The target is the VirK protein of Legionella: MKTWTGSVSVIVLCLIINNAYADFTTNNALIVNFTELVKAVESGNDVKAIIHLDRCQITDPTTQSQLAQNLIGASTRFNFTQYLHYNVRVNGQLKDTVTTTMTSSVELPVPGVFWSVFGRLSVFDDDTATLYVDYFDPLHHQSHLVVEWRCDISNGKDTNGLVLINGF

The starting design is an 86-residue minibinder: MSSTELMKKQVEKAIEEAKEIIKRNDLDDEEKIGLFMEILAEKARKHGLNIQGAFILDDNLMIHYSGKDGMKLIPVDLEELLKRLS

Co-folded model of the target and the binder:
């Protein structure tokens, strides 16, 4: 049986019994801080992020009026299959950082119109993170919306929006 | 049926359900949109449609979702939505 898994929203009787919701308690572990994240990704572990956008804060208040902020209990996911671990200067302060990106295409209802959605998750050594998202129209070289959220790493006993999972 | 047609059906159902809740509560426009999106997300999820987010562009509420036929972005006329939620 191959565990390509599909999405976690695909709940069948047995197809994802051993993978998605099943047994996080013994073989998967929460990563509760940046140091654990670095150790996990640099060990080559299968690290996943679940981001609860309704538990994060938009960093630019002028962007907030463009979003339906009660999104949803919606979440998005990242993995760390490709990552960079590096230092970056933020507000004059050097921070250790782990970053991963993803890009997807979205189809509009207008025939032949697609936008590129770029996402960058950056996790910092103070256990905070930013999610940067750009809805980009490559045909016209135009960003229609750029949004950045600030999230905190969850320890499993709080309402912080960034859940990091070590799937080993 | 295309996921676009299915999502449009869920939009109509979510408007109807939100109207009933709004009759019992005093909500401002942002709260009305939030309620609508919460109801829509639950209805869409039951049909395998995962809402990734929404934003306002020009005069539309743009709804970003994933379904079996890929990632989609559909517009909902914002002025009409708010009228129907009033």
């Amino acid at each position: 049986m191959k565990t390509w898994t599909g999405s976690v929203s695909v709940i069948v009787l047995c197809l994802i019994i051993n993978n998605a919701y099943a047994d996080f308690t013994t073989n998967n572990a929460l990563i509760v801080n940046f140091t654990e994240l670095v150790k996990a990704v640099e060990s080559g572990n299968d690290v996943k992020a679940i981001i609860h956008l309704d538990r994060c804060q938009i960093t630019d208040p002028t962007t907030q009026s463009q979003l339906a902020q009660n999104l949803i209990g919606a979440s998005t996911r990242f993995n760390f299959t490709q990552y960079l671990h590096y230092n970056v200067r933020v507000n004059g302060q050097l921070k250790d950082t782990v970053t991963t990106t993803m890009t997807s295409s979205v189809e509009l209802p207008v025939p032949g119109v697609f936008w590129s959605v770029f996402g960058r998750l950056s996790v910092f050594d103070d256990d905070t993170a930013t999610l940067y998202v750009d809805y980009f129209d490559p045909l016209h070289h135009q960003s229609h919306l750029v949004v950045e959220w600030r999230c905190d790493i969850s320890n499993g006993k709080d309402t912080n929006g960034l859940v990091l999972i070590n799937g080993f | 049926m295309s996921s676009t047609e299915l999502m449009k059906k869920q939009v109509e159902k979510a408007i109807e359900e939100a109207k009933e809740i709004i009759k019992r509560n005093d909500l401002d426009d942002e709260e009305k949109i939030g309620l609508f999106m919460e109801i829509l997300a639950e209805k869409a999820r039951k049909h395998g449609l995962n809402i990734q987010g929404a934003f306002i562009l020009d005069d539309n509420l743009m709804i970003h979702y994933s379904g079996k036929d890929g990632m989609k972005l559909i517009p909902v006329d914002l002025e009409e939505l708010l009228k129907r939620l009033s």

The site combines a helix-and-loop stretch of the target (S65–L71), a strand and its adjoining loop (S104–P109), and the strand residues W115, V117, Y135, H144 and L145. In the starting complex, the binder's first strand pairs with target Q66 through the backbone of I56, while F55 and L57 cover target Y135, L145 and W115. On its second strand, H64 hydrogen-bonds to target Y135. Its third strand pairs with target E107 through the backbones of M71 and L73.

All structures and binding outcomes here are computed, and no experiment backs them. Changes always refer to the binder, and each mutant is built on, and compared with, the running best.

## Mutant 1: T4R/G34K

T4R/G34K is predicted to stabilize the complex. Neither original helix residue has a steady target contact. R4 forms a salt bridge with target E107, hydrogen-bonds to the backbone of E107 and L108, and rests on P109, while K34 makes no lasting contact. The arginine is the likelier contributor, but the pose also shifts and neither change is tested alone. Both are carried forward.

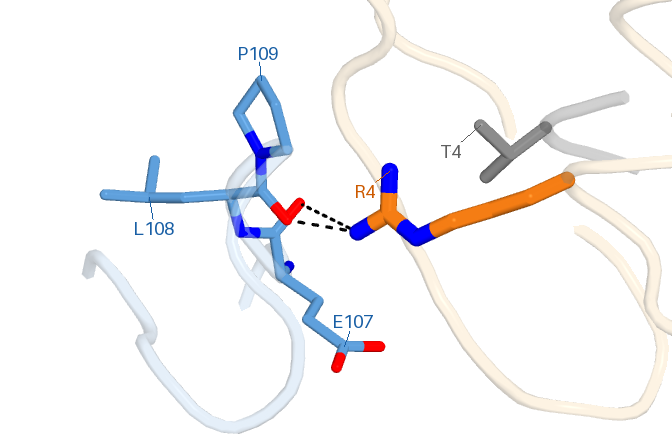
T4R beside target E107, L108 and P109, with the old side chain gray, the new one orange and target residues blue. The close-ups each come from a single predicted structure, whose polar contacts are dashed; the discussion ignores those that don't recur across predictions.

## Mutant 2: L73Y

With L73Y, predicted binding is much weaker. On the third strand, L73 lies against target V106, L108 and W115. The tyrosine mutant cannot be placed reliably, which suggests that a larger ring with a polar tip fits this hydrophobic patch poorly.

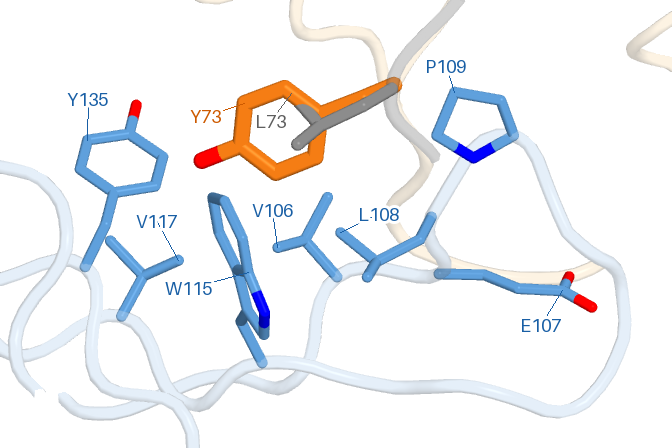
L73Y laid onto the earlier pose, near target V106, L108 and W115.

## Mutant 3: E30F/L73I

Computed binding goes down with E30F/L73I. F30, on the second helix, gains contact with target N70, and I73 retains all the leucine's partners. The pose moves and binder M62 leaves target P109, but the contacts do not show which change is responsible.

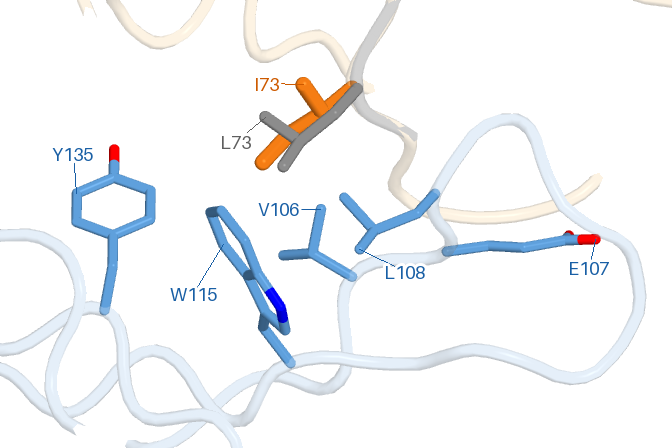
L73I near target V106, L108 and W115, with the old binder laid onto the new pose.

## Mutant 4: L57F

L57F is predicted to diminish binding. Both side chains sit against target W115, so the ring brings no new partner. The shifted pose hints that its bulk is awkward here, though no lost contact explains the result.

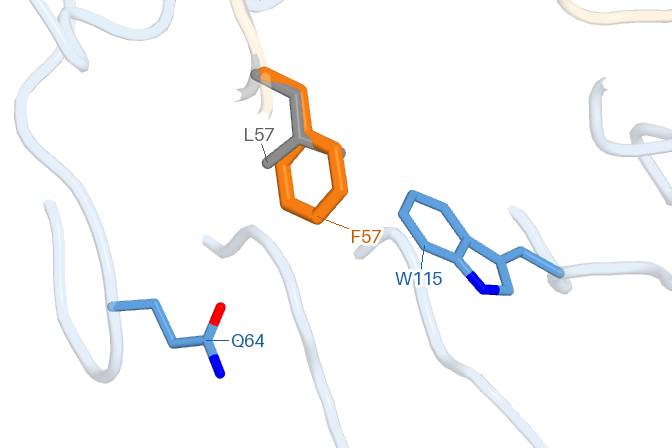
L57F near target Q64 and W115, with the old binder laid onto the new pose.

## Mutant 5: G53L

G53L makes the design more likely to bind, by the model. The first-strand glycine only grazes target I72, whereas leucine reaches target Y135 and W149. Burying these aromatic surfaces apparently outweighs the loss, in an altered pose, of the R4 salt bridge and the M62 contact with target P109. L53 is kept.

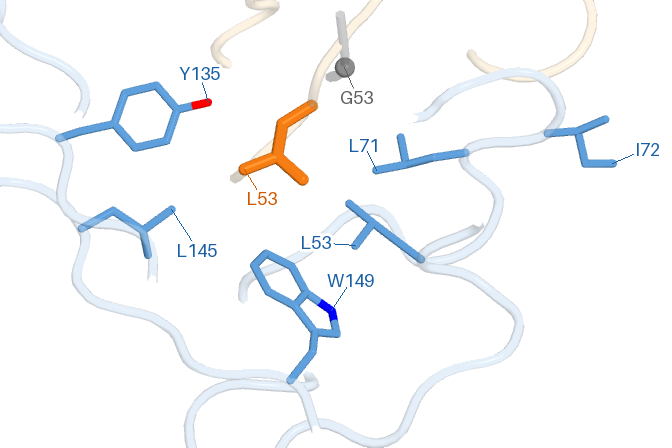
G53L among target L71, I72, Y135, L145 and W149.

## Mutant 6: I56Y/M71Q

Predicted binding is stronger with I56Y/M71Q. Y56 preserves the backbone bond to target Q66 and adds side-chain packing against Q66 and A68. Q71 reproduces the methionine's contacts with target V106 and E107, while binder L53 loses target W149. The added packing points to the tyrosine, without isolating it. Both changes join the running best.

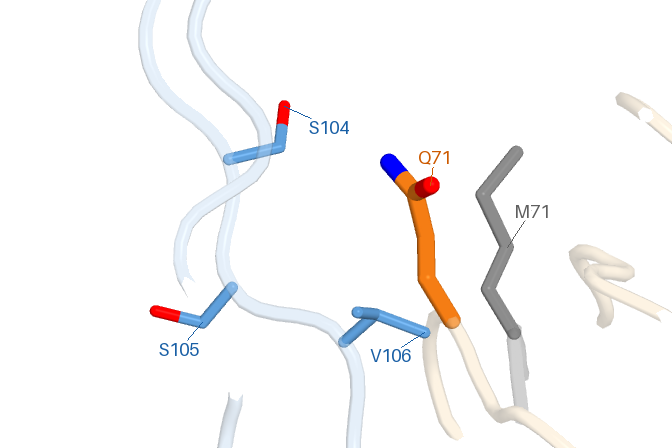
M71Q beside target S104, S105 and V106.

## Mutant 7: L53G/Y56R

L53G/Y56R is predicted to destabilize the complex. Glycine gives up the leucine's packing on target L67 and Y135, and R56 holds no steady contact. As the binder moves, its A54 loses hydrogen bonds to target A68 and Q69. The R4 salt bridge returns, but seemingly cannot compensate for a loosened first strand.

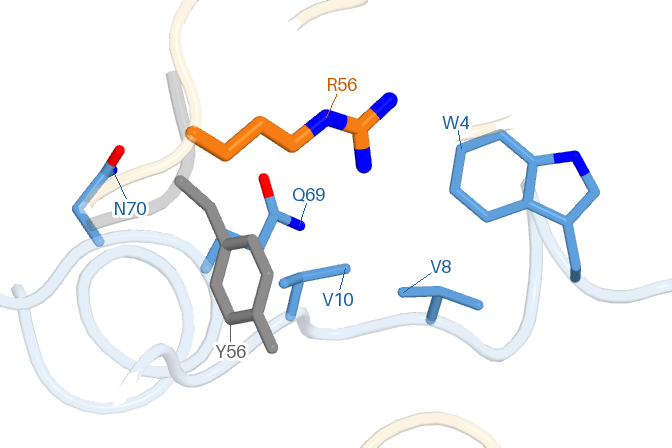
Y56R near target W4, V8, V10, Q69 and N70, with the old binder laid onto the new pose.

## Mutant 8: Y56H/L57I

With Y56H/L57I, computed binding goes down. The smaller H56 ring keeps both interactions with target Q66 but misses A68, and I57 keeps target W115 but misses H144. Binder A54 also loses its bond to target Q69 in the shifted pose. Either change could be costly, since each covers less of the site.

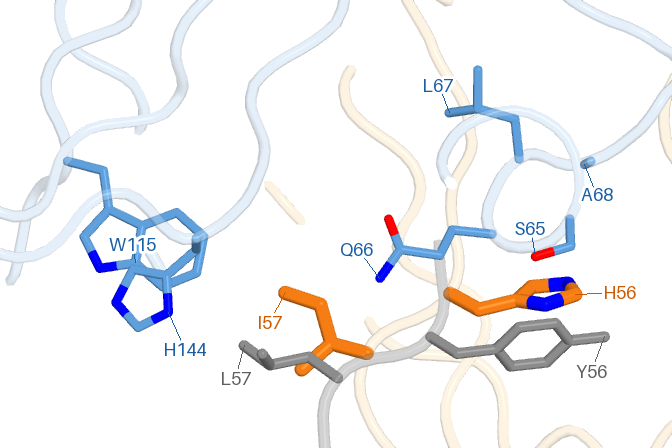
Y56H/L57I with target Q66, A68, W115 and H144.

## Mutant 9: E30W/I33Y

E30W/I33Y is less likely to bind, by the model. These second-helix positions previously made little or no contact. W30 now meets target N70, and Y33 lies against target L67 and hydrogen-bonds to its backbone. However, the binder shifts, breaking the bonds from Y56 to target Q66 and from A54 to target Q69. The large rings may gain their contacts at the first strand's expense.

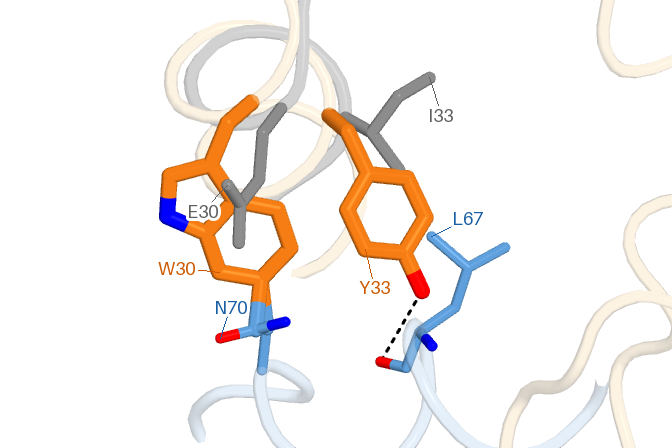
E30W/I33Y near target L67 and N70, with the old binder laid onto the new pose.

## Mutant 10: L57A/H64E

Predicted binding is weaker for L57A/H64E. Alanine still touches target H144 but no longer reaches W115, which binder F55 and M62 now contact. E64 keeps the histidine's packing on target V106 and Y135 and its hydrogen bond to Y135. Lost leucine packing or a charge in hydrophobic surroundings could each account for the decline.

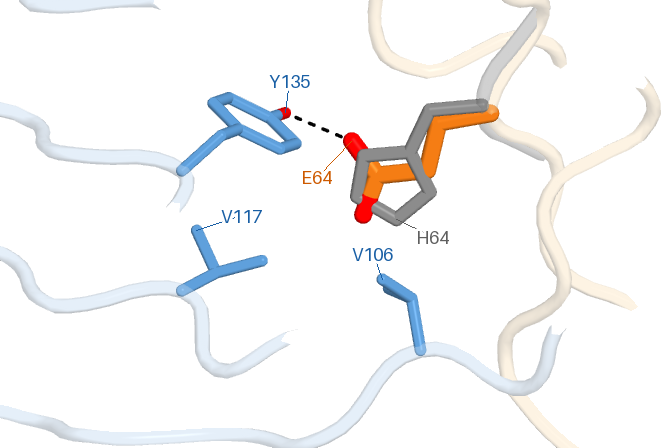
H64E beside target V106, V117 and Y135.

## Mutant 11: R4H/K34R

R4H/K34R is predicted to diminish binding. H4 settles on target P109, which the arginine only brushes in the running best. K34 has by now come to rest on target A68, whereas R34 merely skims Q69, and binder A54 loses its bond to Q69. A poorer fit along this loop is a plausible cause.

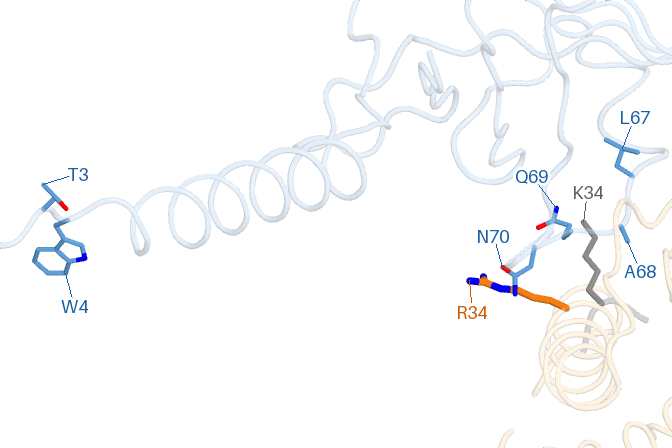
K34R near target L67, A68, Q69 and N70.

## Mutant 12: Y56E/K72M

Computed binding drops sharply with Y56E/K72M. E56 retains none of the tyrosine's contacts, and neutral M72 cannot form the lysine's salt bridge to target E107. The pose shifts, and binder A54 no longer pairs with target A68. Weakening two strands at once probably explains the size of the loss.

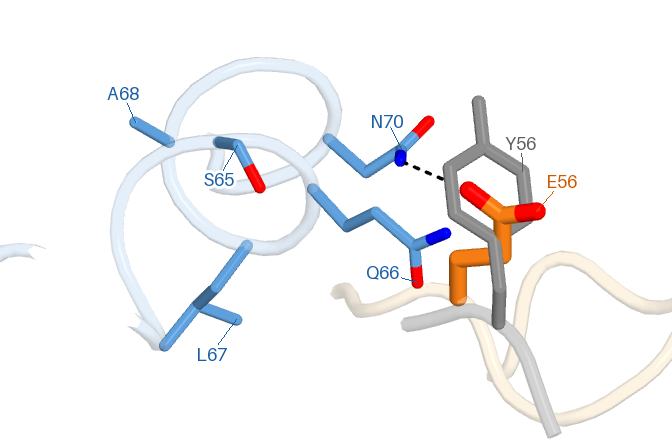
Y56E beside target S65, Q66, L67 and A68.

## Mutant 13: Q52Y/Y56L

Q52Y/Y56L is predicted to destabilize the complex. Position 52 makes only glancing contact with either side chain. L56 hardly reaches target S65 and Q66, and in the new pose both its backbone bond and those of binder A54 are gone. Hydrophobicity alone seems insufficient to replace the tyrosine.

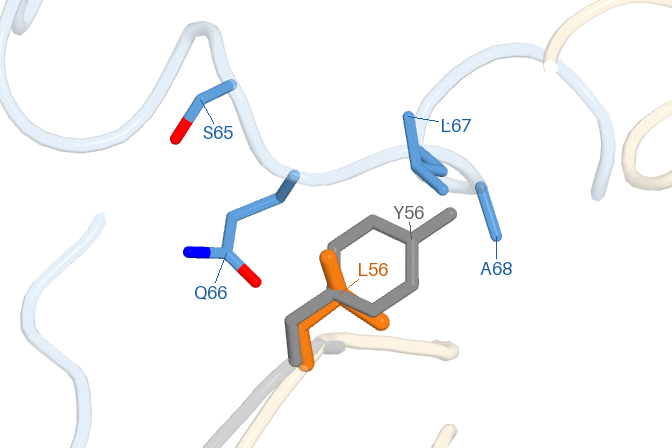
Y56L beside target S65, Q66, L67 and A68.

## Mutant 14: R4Y/A54K

R4Y/A54K is far less likely to bind, by the model. Y4 gains packing on target P109. K54 keeps the backbone bond to target A68, packs there, and exchanges the bond to Q69 for one to the N70 backbone, while binder K34 loses A68. Neighboring lysines might repel or crowd each other, but the contacts do not explain so large a drop.

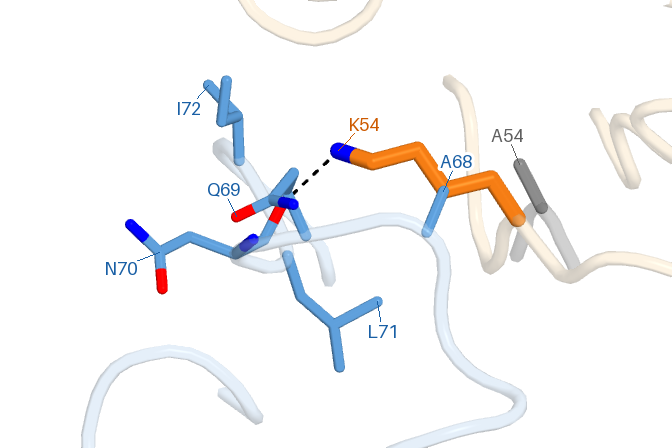
A54K along target A68, Q69, N70, L71 and I72.

## Mutant 15: R4L/E30D

R4L/E30D leaves predicted binding essentially unchanged, and the running best stays. Like the arginine, L4 only grazes target P109, and neither acid at position 30 engages the target. Both positions appear peripheral in this pose.

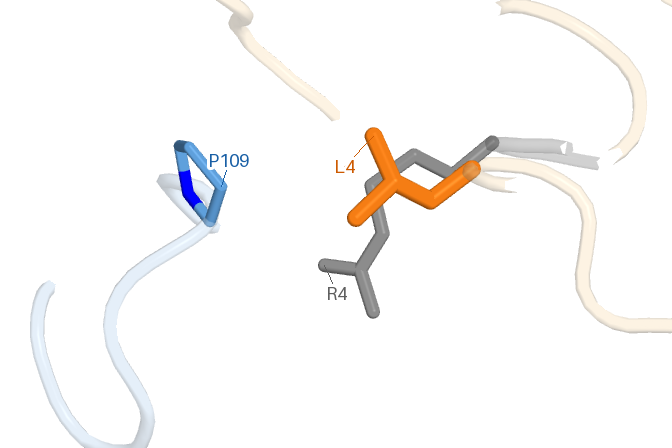
R4L near target P109.

## Mutant 16: Y56T

Y56T is predicted to diminish binding severely. The tyrosine bonds to target Q66 and covers both Q66 and A68, whereas threonine yields no dependable pose. This single change shows the position's importance, and suggests that a short polar side chain covers too little of the site.

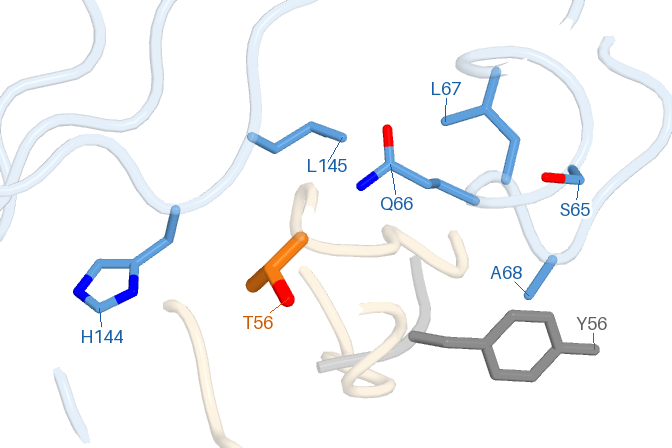
Y56T laid onto the earlier pose, near target S65, Q66, L67 and A68.

## Mutant 17: E30D/Y56T

With E30D/Y56T, predicted binding is again much weaker, and the binder cannot be placed with confidence. E30 has no steady contact to lose, and removing the tyrosine that covers target Q66 and A68 is enough by itself to produce such a result.

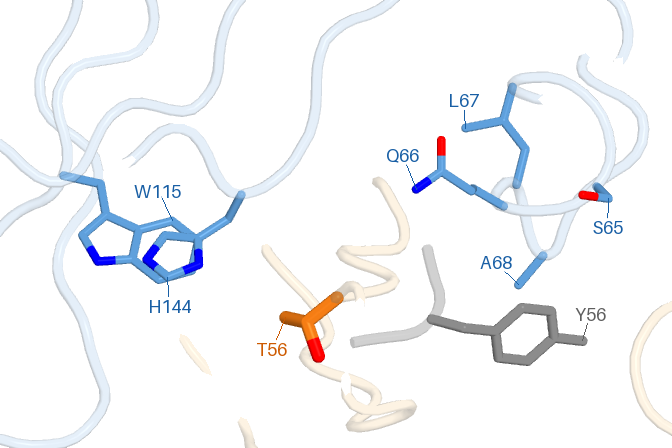
Y56T laid onto the earlier pose, near target Q66, A68, W115 and H144.

## The interface as a whole

The best design is mutant 6, which carries T4R/G34K/G53L/I56Y/M71Q and has a confidently modelled interface and far stronger predicted binding than the start: MSSRELMKKQVEKAIEEAKEIIKRNDLDDEEKIKLFMEILAEKARKHGLNIQLAFYLDDNLMIHYSGKDGQKLIPVDLEELLKRLS

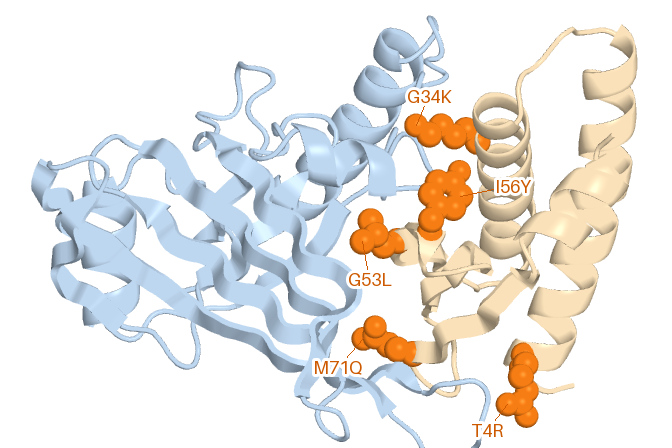
The final complex, with the target pale blue, the binder pale orange and side chains that differ from the start as orange spheres.

The predictions favor a binder that pairs its backbone with two stretches of VirK and covers the hydrophobic surface between them. On the first strand, A54 and Y56 bond to target A68, Q69 and Q66, with tyrosine the preferred side chain for covering Q66 and A68. Leucine suits position 53, against target L67 and Y135, and position 57, against target W115 and H144. F55 covers target Y135 and L145, H64 offers a hydrogen bond to target Y135, and K34 rests on target A68.

On the third strand, Q71 and L73 pair with the backbone of target E107, and K72 supplies a positive charge for its side chain. Position 73 favors leucine against target V106 and W115.

The clearest changes to avoid are threonine at 56, tyrosine at 73 and phenylalanine at 57. Other replacements of Y56, lysine at 54, loss of the charge at 72 and large rings at 30 and 33 also accompany weaker predicted binding, though only in paired changes. Extra contacts from the helices are not favored when they come at the cost of strand pairing.